Substitutions in a minibinder against a Terrisporobacter J domain-containing protein

The target was a J domain-containing protein from Terrisporobacter.

Target sequence: MKNIFRELNIKEDFSEEEVKESYFNLIKKYYDELNVDDSVFFLAQKRIDRVNEAFEIISSIKDFDYLESKYDVLYTICEEYKKKKNYKKALLISDELIDFIPIFPDSYLLKADILVELNEHEEAIRYFEIAEEMEEEVKKDQYIQYLKAQSQIEVKKYEDAIKTLTNITKLYGDNPFFFFDMACCYEELGNEKMYKYYCAKRDKYWKDHGND

Starting minibinder: RKFDFDDRDDFDLFLFKAFFKRFKKKFEETKNKEDREEFEEMEEEFEDLLKGLQDKGDDGDDPDYEQFWEDLFELMNRMFDFFQRVKDDDRDDD

Computed backbone of the complex, before any changes:
Amino acid sequence: MKNIFRELNIKEDFSEEEVKESYFNLIKKYYDELNVDDSVFFLAQKRIDRVNEAFEIISSIKDFDYLESKYDVLYTICEEYKKKKNYKKALLISDELIDFIPIFPDSYLLKADILVELNEHEEAIRYFEIAEEMEEEVKKDQYIQYLKAQSQIEVKKYEDAIKTLTNITKLYGDNPFFFFDMACCYEELGNEKMYKYYCAKRDKYWKDHGND
Amino acid sequence: RKFDFDDRDDFDLFLFKAFFKRFKKKFEETKNKEDREEFEEMEEEFEDLLKGLQDKGDDGDDPDYEQFWEDLFELMNRMFDFFQRVKDDDRDDD
Repeated sequence: MKNIFRELNIKEDFSEEEVKESYFNLIKKYYDELNVDDSVFFLAQKRIDRVNEAFEIISSIKDFDYLESKYDVLYTICEEYKKKKNYKKALLISDELIDFIPIFPDSYLLKADILVELNEHEEAIRYFEIAEEMEEEVKKDQYIQYLKAQSQIEVKKYEDAIKTLTNITKLYGDNPFFFFDMACCYEELGNEKMYKYYCAKRDKYWKDHGND
Repeated sequence: RKFDFDDRDDFDLFLFKAFFKRFKKKFEETKNKEDREEFEEMEEEFEDLLKGLQDKGDDGDDPDYEQFWEDLFELMNRMFDFFQRVKDDDRDDD
């Protein structure tokens, strides 16, 4: 018990914000030091485990939301690694988020996005679909659905991609990027009529809106 | 949610970034040097537009968002025309 203040680099007279900030800094430091491909991986993981245990204990003593706080910290660090293009660490943390709270669709969407960055499109689609089964609002999110459609195109699931793009066009209105992609899909399917139709819709959209 | 795009303009920018990222590998590996160079020019122009959005004038005025979006839409038209032309050239090899 007394060592938990030392593990979190805080004084006994701490605030919730001080604990969360120290937790963030320590976890980030140890993930930065972690070498996923190295034999010292176990040692860095032990340091992370000790900080996590201390944070859980202090959260319990002070009755603040351990689950939400740890999740938000790990999610933020995962996003930072994704921005730096450190996809190995980003994937590691996204898997930790899934293991930590497996009923949050956000973790599966985060992993799907990282897989898109890695060009692992078949697996990205699987994680998008897991999240969709957990929460129907995922199917209505234009950012997520566009990424899913891109992955479907990359794995030559052109009819699936057309369905995805058509659904978000119904929800959010016409978009020339969607028309461009649907035209490309129809061309690959050998449907020259629909190819020309969506090429024309794209070009008309630019005449009607692009000169504002 | 975790894709915190605040408005429609952020989504359009997201689409541009996703589009360039998707096609970057295709044109880096193509044997047609002229097509690869033209794609790289459009990518450089996109990055210059983004830098202009972050840079304020000497007096610290807000970026000219209307000019930025006009230039971006013009770039998008050029991109669509380029990709259509490249696809037509591939089809004419019959």

All structures and binding changes described here were computational predictions, not laboratory observations.

Round 1 tried R91E, which was expected to make little difference to binding. Arg91, in the binder's third helix, had formed salt bridges with the target's Glu187 and Glu192, while glutamate made no lasting contact. Reversing the charge cost so little that those bridges were probably dispensable.

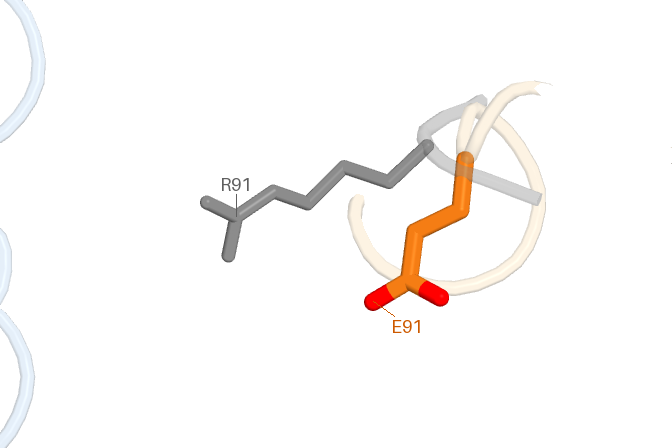
R91E, with no target residue near enough to show; close-ups use gray for the old side chain, orange for the new and blue for the target. These views use one predicted model apiece and draw its polar contacts as dashes; only those that persist from model to model count as bonds in the text.

In round 2, F5Y left predicted binding about the same. Phe5, in the binder's opening loop, had rested against the target's Tyr143. Tyrosine, with its added hydroxyl, did not keep that contact, which apparently mattered little.

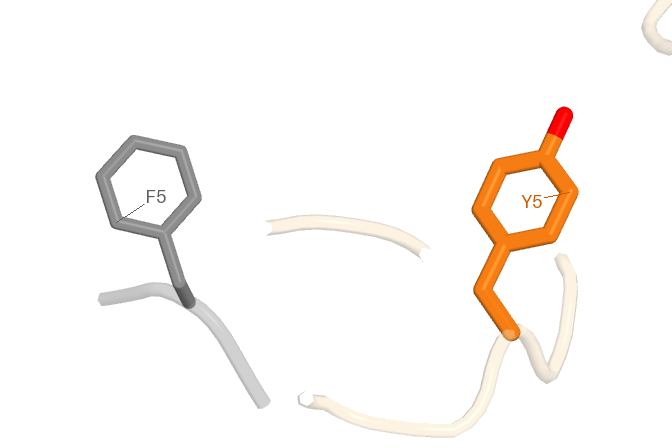
F5Y, with no target residue close enough to draw.

F16K, in round 3, was expected to hurt. Phe16 in the binder's first helix had lain against the target's Phe177, and a charged lysine was plausibly a poor partner for that nonpolar ring. The variant could not be placed reliably, so its contacts were unknown.

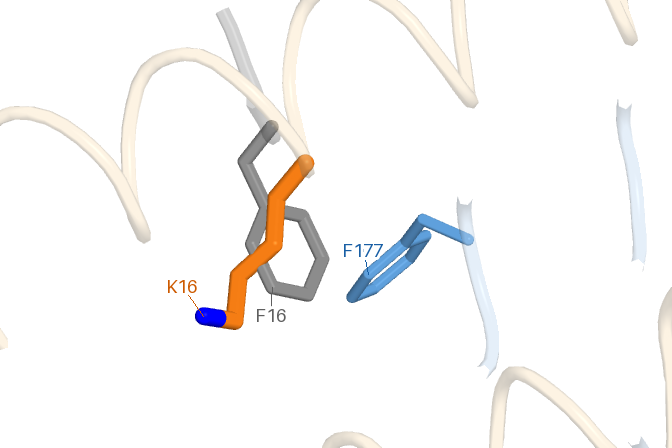
F16K beside the target's Phe177.

Round 4 brought F3W and no real change in predicted binding. The binder's loop residue Phe3 had touched the target's Ile144, whereas the larger tryptophan found no stable partner. The starting design remained the best design so far.

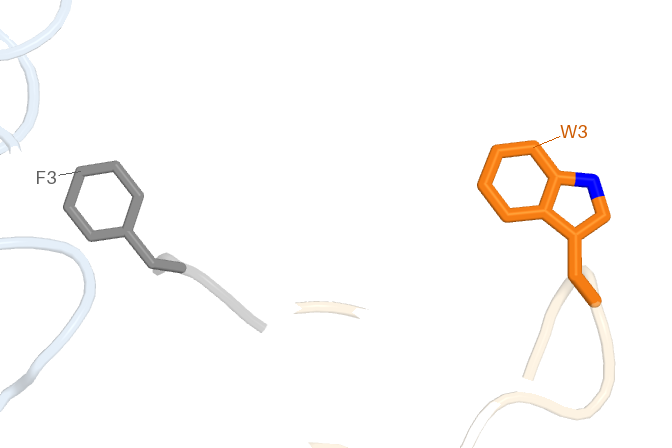
F3W, with no target residue in drawing range.

The substitution in round 5, F5M, was expected neither to help nor to hurt. Like tyrosine, flexible methionine gave up the contact with the target's Tyr143, again suggesting that the interface did not depend on the binder's Phe5.

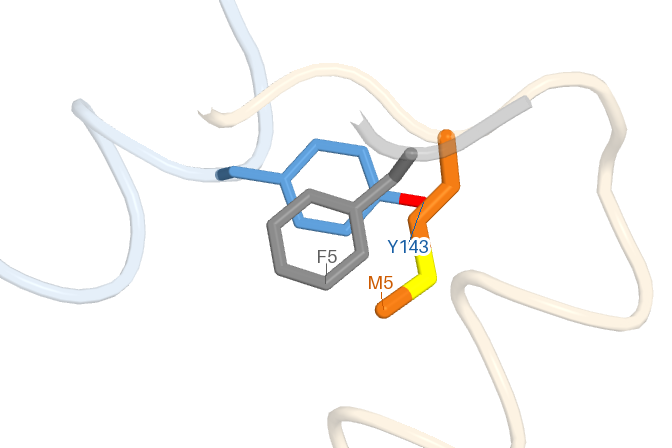
F5M near the target's Tyr143.

For round 6, F73I was predicted to be roughly neutral. Phe73 in the binder's third helix had leaned on the target's Trp206. Isoleucine kept that contact and reached the target's Gly210, while the binder's Asn77 lost touch with Trp206. An aromatic ring seemed unnecessary here.

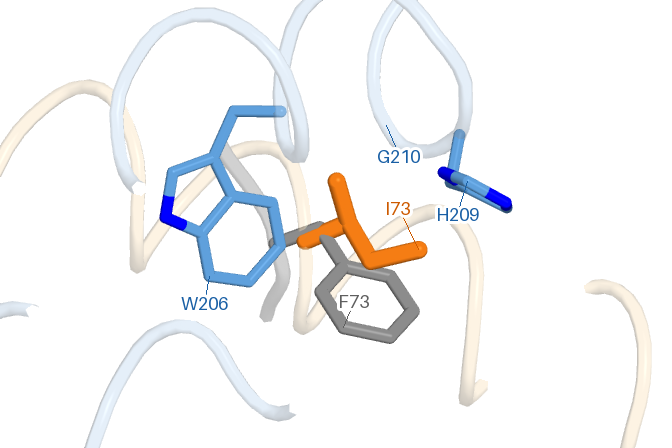
F73I with the target's Trp206, His209 and Gly210.

In round 7, F73K was expected to help greatly, and it became the best design so far. Lysine still lay against the target's Trp206, though the binder's Asn77 again let go of it. The binder's Met79 gained contact with the target's Phe177, and its Lys87 settled against the target's Glu187.

Lysine can lay its carbon chain along a ring while keeping its charged tip in water, which may have suited this spot better than wholly nonpolar phenylalanine or isoleucine. The contacts alone did not explain the size of the gain.

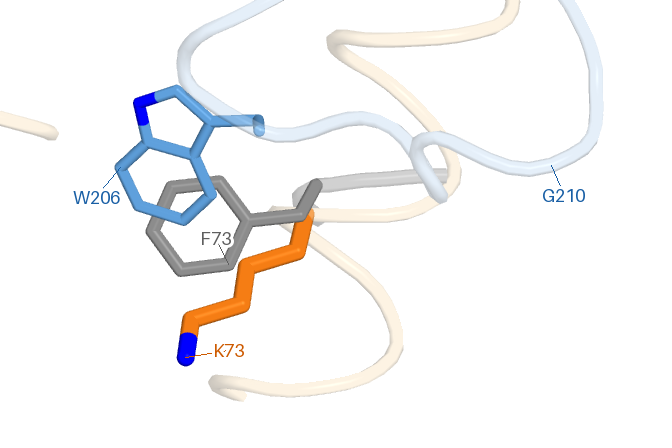
F73K with the target's Trp206 and Gly210.

Round 8 added K2F to that design and was expected to hurt badly. The binder's loop residue Lys2 had no persistent partner by then, while phenylalanine nestled among the target's Asp106, Leu109, Glu135, Glu137, Val138 and Ile144. Elsewhere, the binder's Met76 lost the target's Pro176. The added contacts brought no benefit, and the cause of so large a drop was unclear.

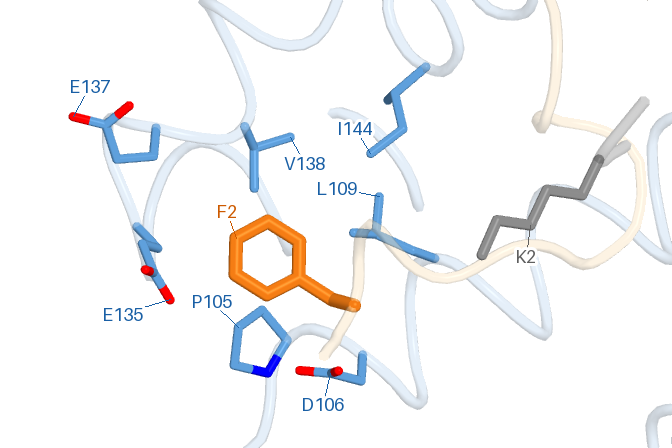
K2F among target residues including Asp106, Leu109, Val138 and Ile144.

D12W, in round 9, was expected to help and joined F73K in the best design so far. Asp12 in the binder's first helix had made no regular contact. Tryptophan fitted against the target's Asn175, Pro176, Phe177, Tyr205 and Trp206. Its broad ring probably covered a largely nonpolar patch that the short, charged aspartate could not use.

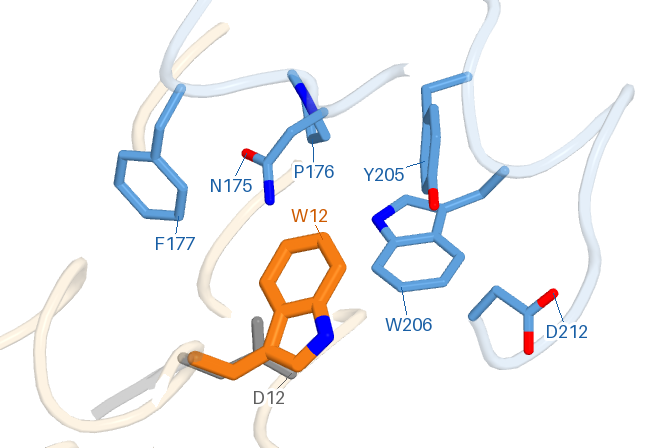
D12W with the target's Asn175, Pro176, Phe177, Tyr205 and Trp206.

Round 10 tested F80Y, which was expected to hurt severely. Phe80 in the binder's third helix had sat against the target's Pro176, Phe177, Phe180 and Arg202, and tyrosine retained only Phe180 and Arg202. The binder's Met76, Met79 and Phe83 also lost contact with the target's Pro176, Phe177 and Phe180, respectively. A polar hydroxyl was probably hard to accommodate in this snug cluster, and so displaced its neighbours.

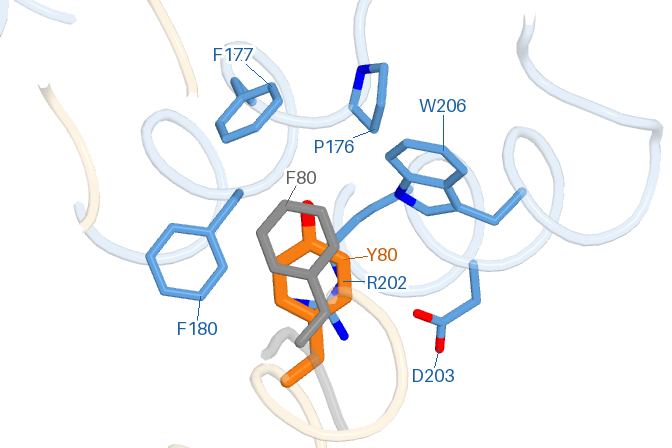
F80Y with target residues including Pro176, Phe177, Phe180 and Arg202.

With E70S in round 11, the prediction was that binding would be hurt. Glu70 in the binder's third helix had only grazed the target's Asn211, and the shorter serine had no consistent partner. So faint a contact did not readily account for the loss.

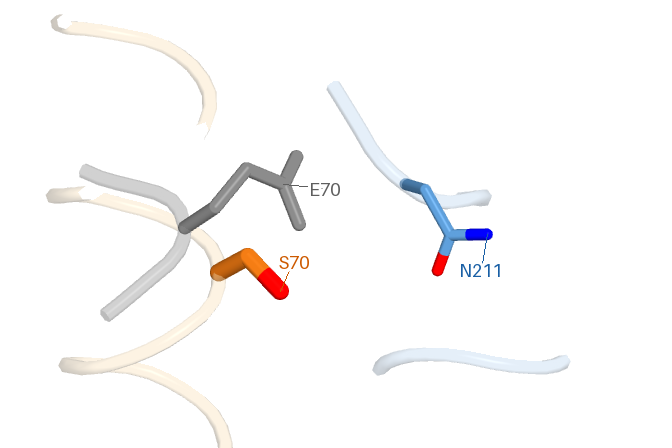
E70S near the target's Asn211.

M76L was expected to hurt in round 12. Leucine met the same target residues as methionine had from the third helix, namely Pro176, Phe177 and Trp206, although the binder's Lys87 no longer rested closely against the target's Glu187. Unbranched methionine may have followed this surface better, but the contacts left the reason open.

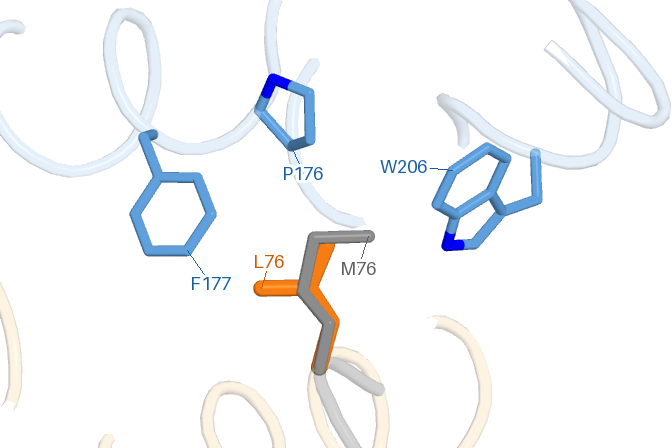
M76L with the target's Pro176, Phe177 and Trp206.

Round 13's substitution, F23M, was expected to hurt a great deal. Phe23 in the binder's first helix had pressed against the target's Phe180, a contact methionine failed to hold. The binder's Met79 also left the target's Phe177, its Gln84 lost a hydrogen bond to the target's Arg202, and its Lys87 loosened against the target's Glu187. A new salt bridge from the binder's Arg1 to the target's Asp72 did not compensate. The rigid ring may have helped seat the third helix as well as the first.

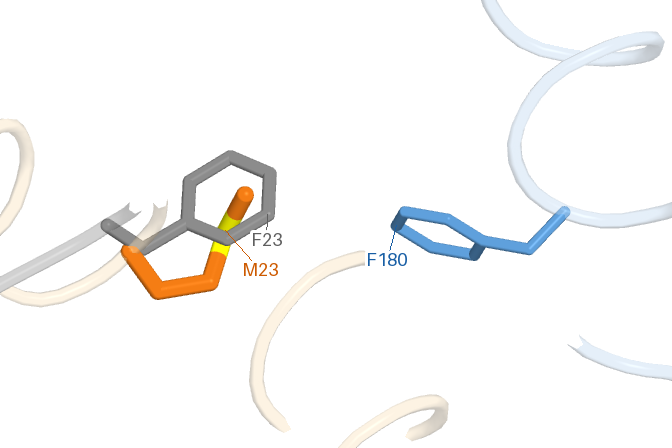
F23M near the target's Phe180.

In round 14, F3L barely moved predicted binding. The binder's Phe3 had no settled contact in the best design so far, and leucine reached the target's Asp106, Leu109 and Val138. Gaining contacts at this loop position seemed to matter as little as losing one had.

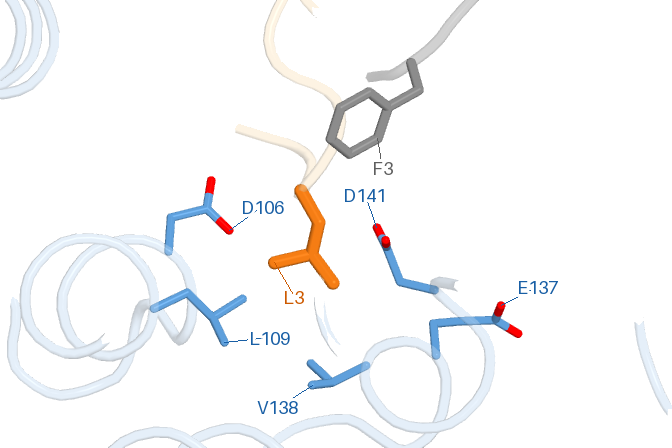
F3L with target residues including Asp106, Leu109 and Val138.

K87R, in round 15, was expected to leave binding much as it was. Like lysine, arginine reached from the binder's third helix to lie against the target's Glu187 and form a salt bridge with it. Either long, positive side chain appeared to serve.

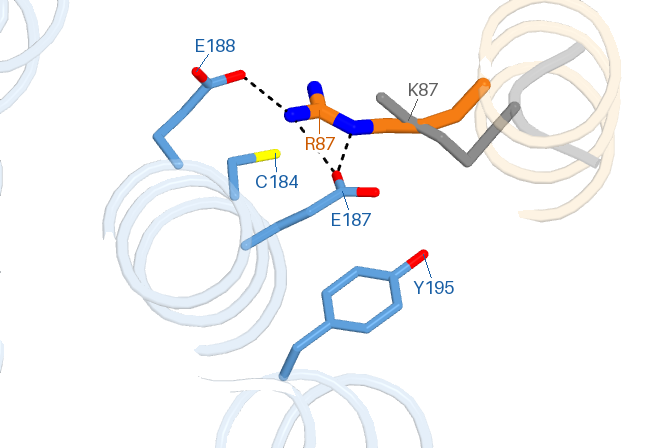
K87R with the target's Cys184, Glu187, Glu188 and Tyr195.

Round 16 introduced E74N, with no appreciable effect on predicted binding. Neither glutamate nor asparagine engaged the target from this third-helix position, which probably explained why the charge could go.

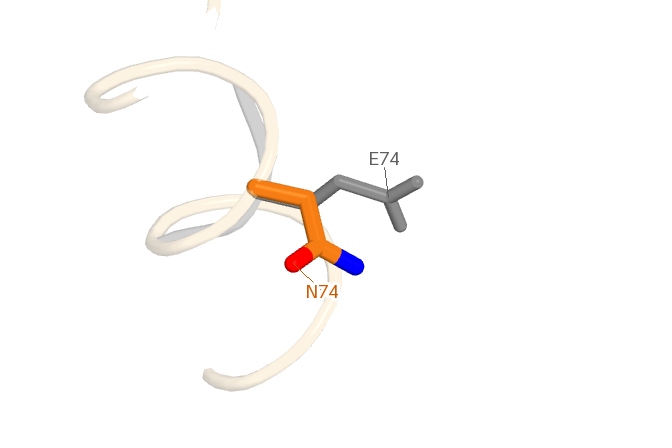
E74N, with no target residue near enough to show.

K2F returned in round 17, now alongside Trp12, and was expected to make little difference. Where the binder's Lys2 had no regular partner, phenylalanine touched the target's Pro105, Leu109, Glu135, Glu137 and Val138. Trp12 may have made the interface more tolerant than in round 8, but filling this site offered no predicted gain in either setting.

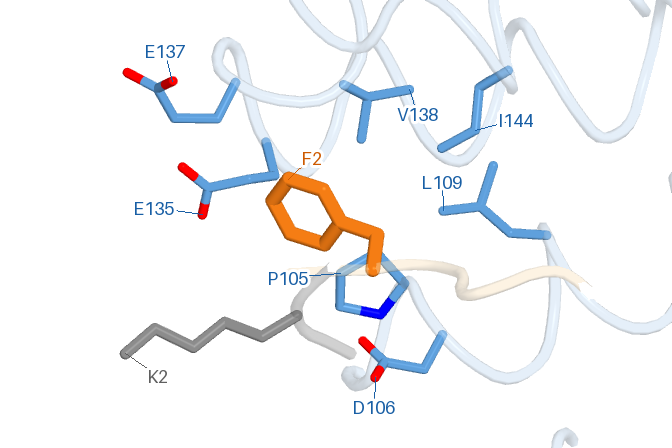
K2F among target residues including Pro105, Leu109, Glu137 and Val138.

In round 18, F11Y was predicted to be about neutral. Tyrosine in the binder's first helix kept phenylalanine's contacts with the target's Gln142, Tyr143 and Phe178, including the backbone hydrogen bond to Tyr143. It added a hydrogen bond to the backbone of Gln142, which perhaps only repaid the cost of taking a polar group away from water.

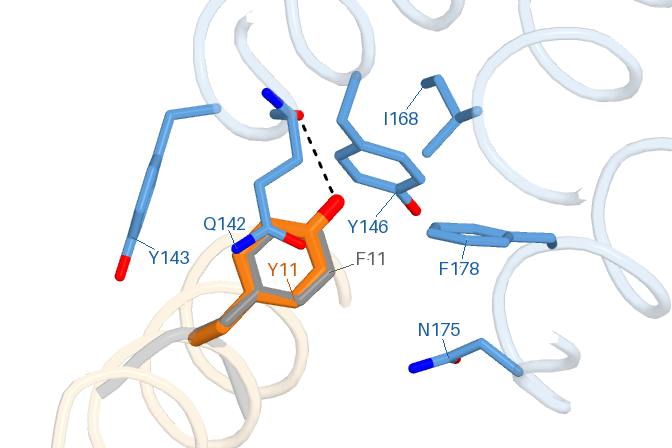
F11Y with target residues including Gln142, Tyr143 and Phe178.

The best design overall was the one from round 9, carrying D12W/F73K, and it was expected to bind far better than the start. Its interface was modelled with confidence and included a hydrogen bond from the binder's Lys73 to the target's Asn211.

Final minibinder: RKFDFDDRDDFWLFLFKAFFKRFKKKFEETKNKEDREEFEEMEEEFEDLLKGLQDKGDDGDDPDYEQFWEDLKELMNRMFDFFQRVKDDDRDDD

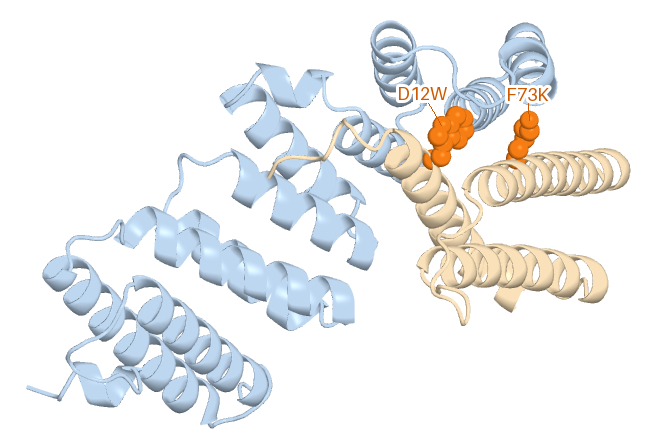
The final complex, with the target in pale blue, the binder in pale orange and the D12W/F73K side chains as orange spheres.

Overall, the predictions favored nonpolar side chains from the binder's first and third helices over the target's Pro176, Phe177, Phe180 and Trp206. On the binder, that meant tryptophan at 12, phenylalanine at 16, 23 and 80, and methionine at 76, with lysine at 73 beside the target's Trp206. Glutamate was preferred to serine at 70, for unclear reasons. Binder position 11 accepted phenylalanine or tyrosine, and 87 accepted lysine or arginine opposite the target's Glu187.

The predictions argued against a charge at binder position 16, a hydroxyl on the ring at 80, and even the mild nonpolar swaps F23M and M76L. Substitutions at binder positions 2, 3, 5, 74 and 91 brought no expected benefit, even when they added contacts. What the predictions favored most was preserving the close fit around the target's aromatic patch and improving the side chains along its edge.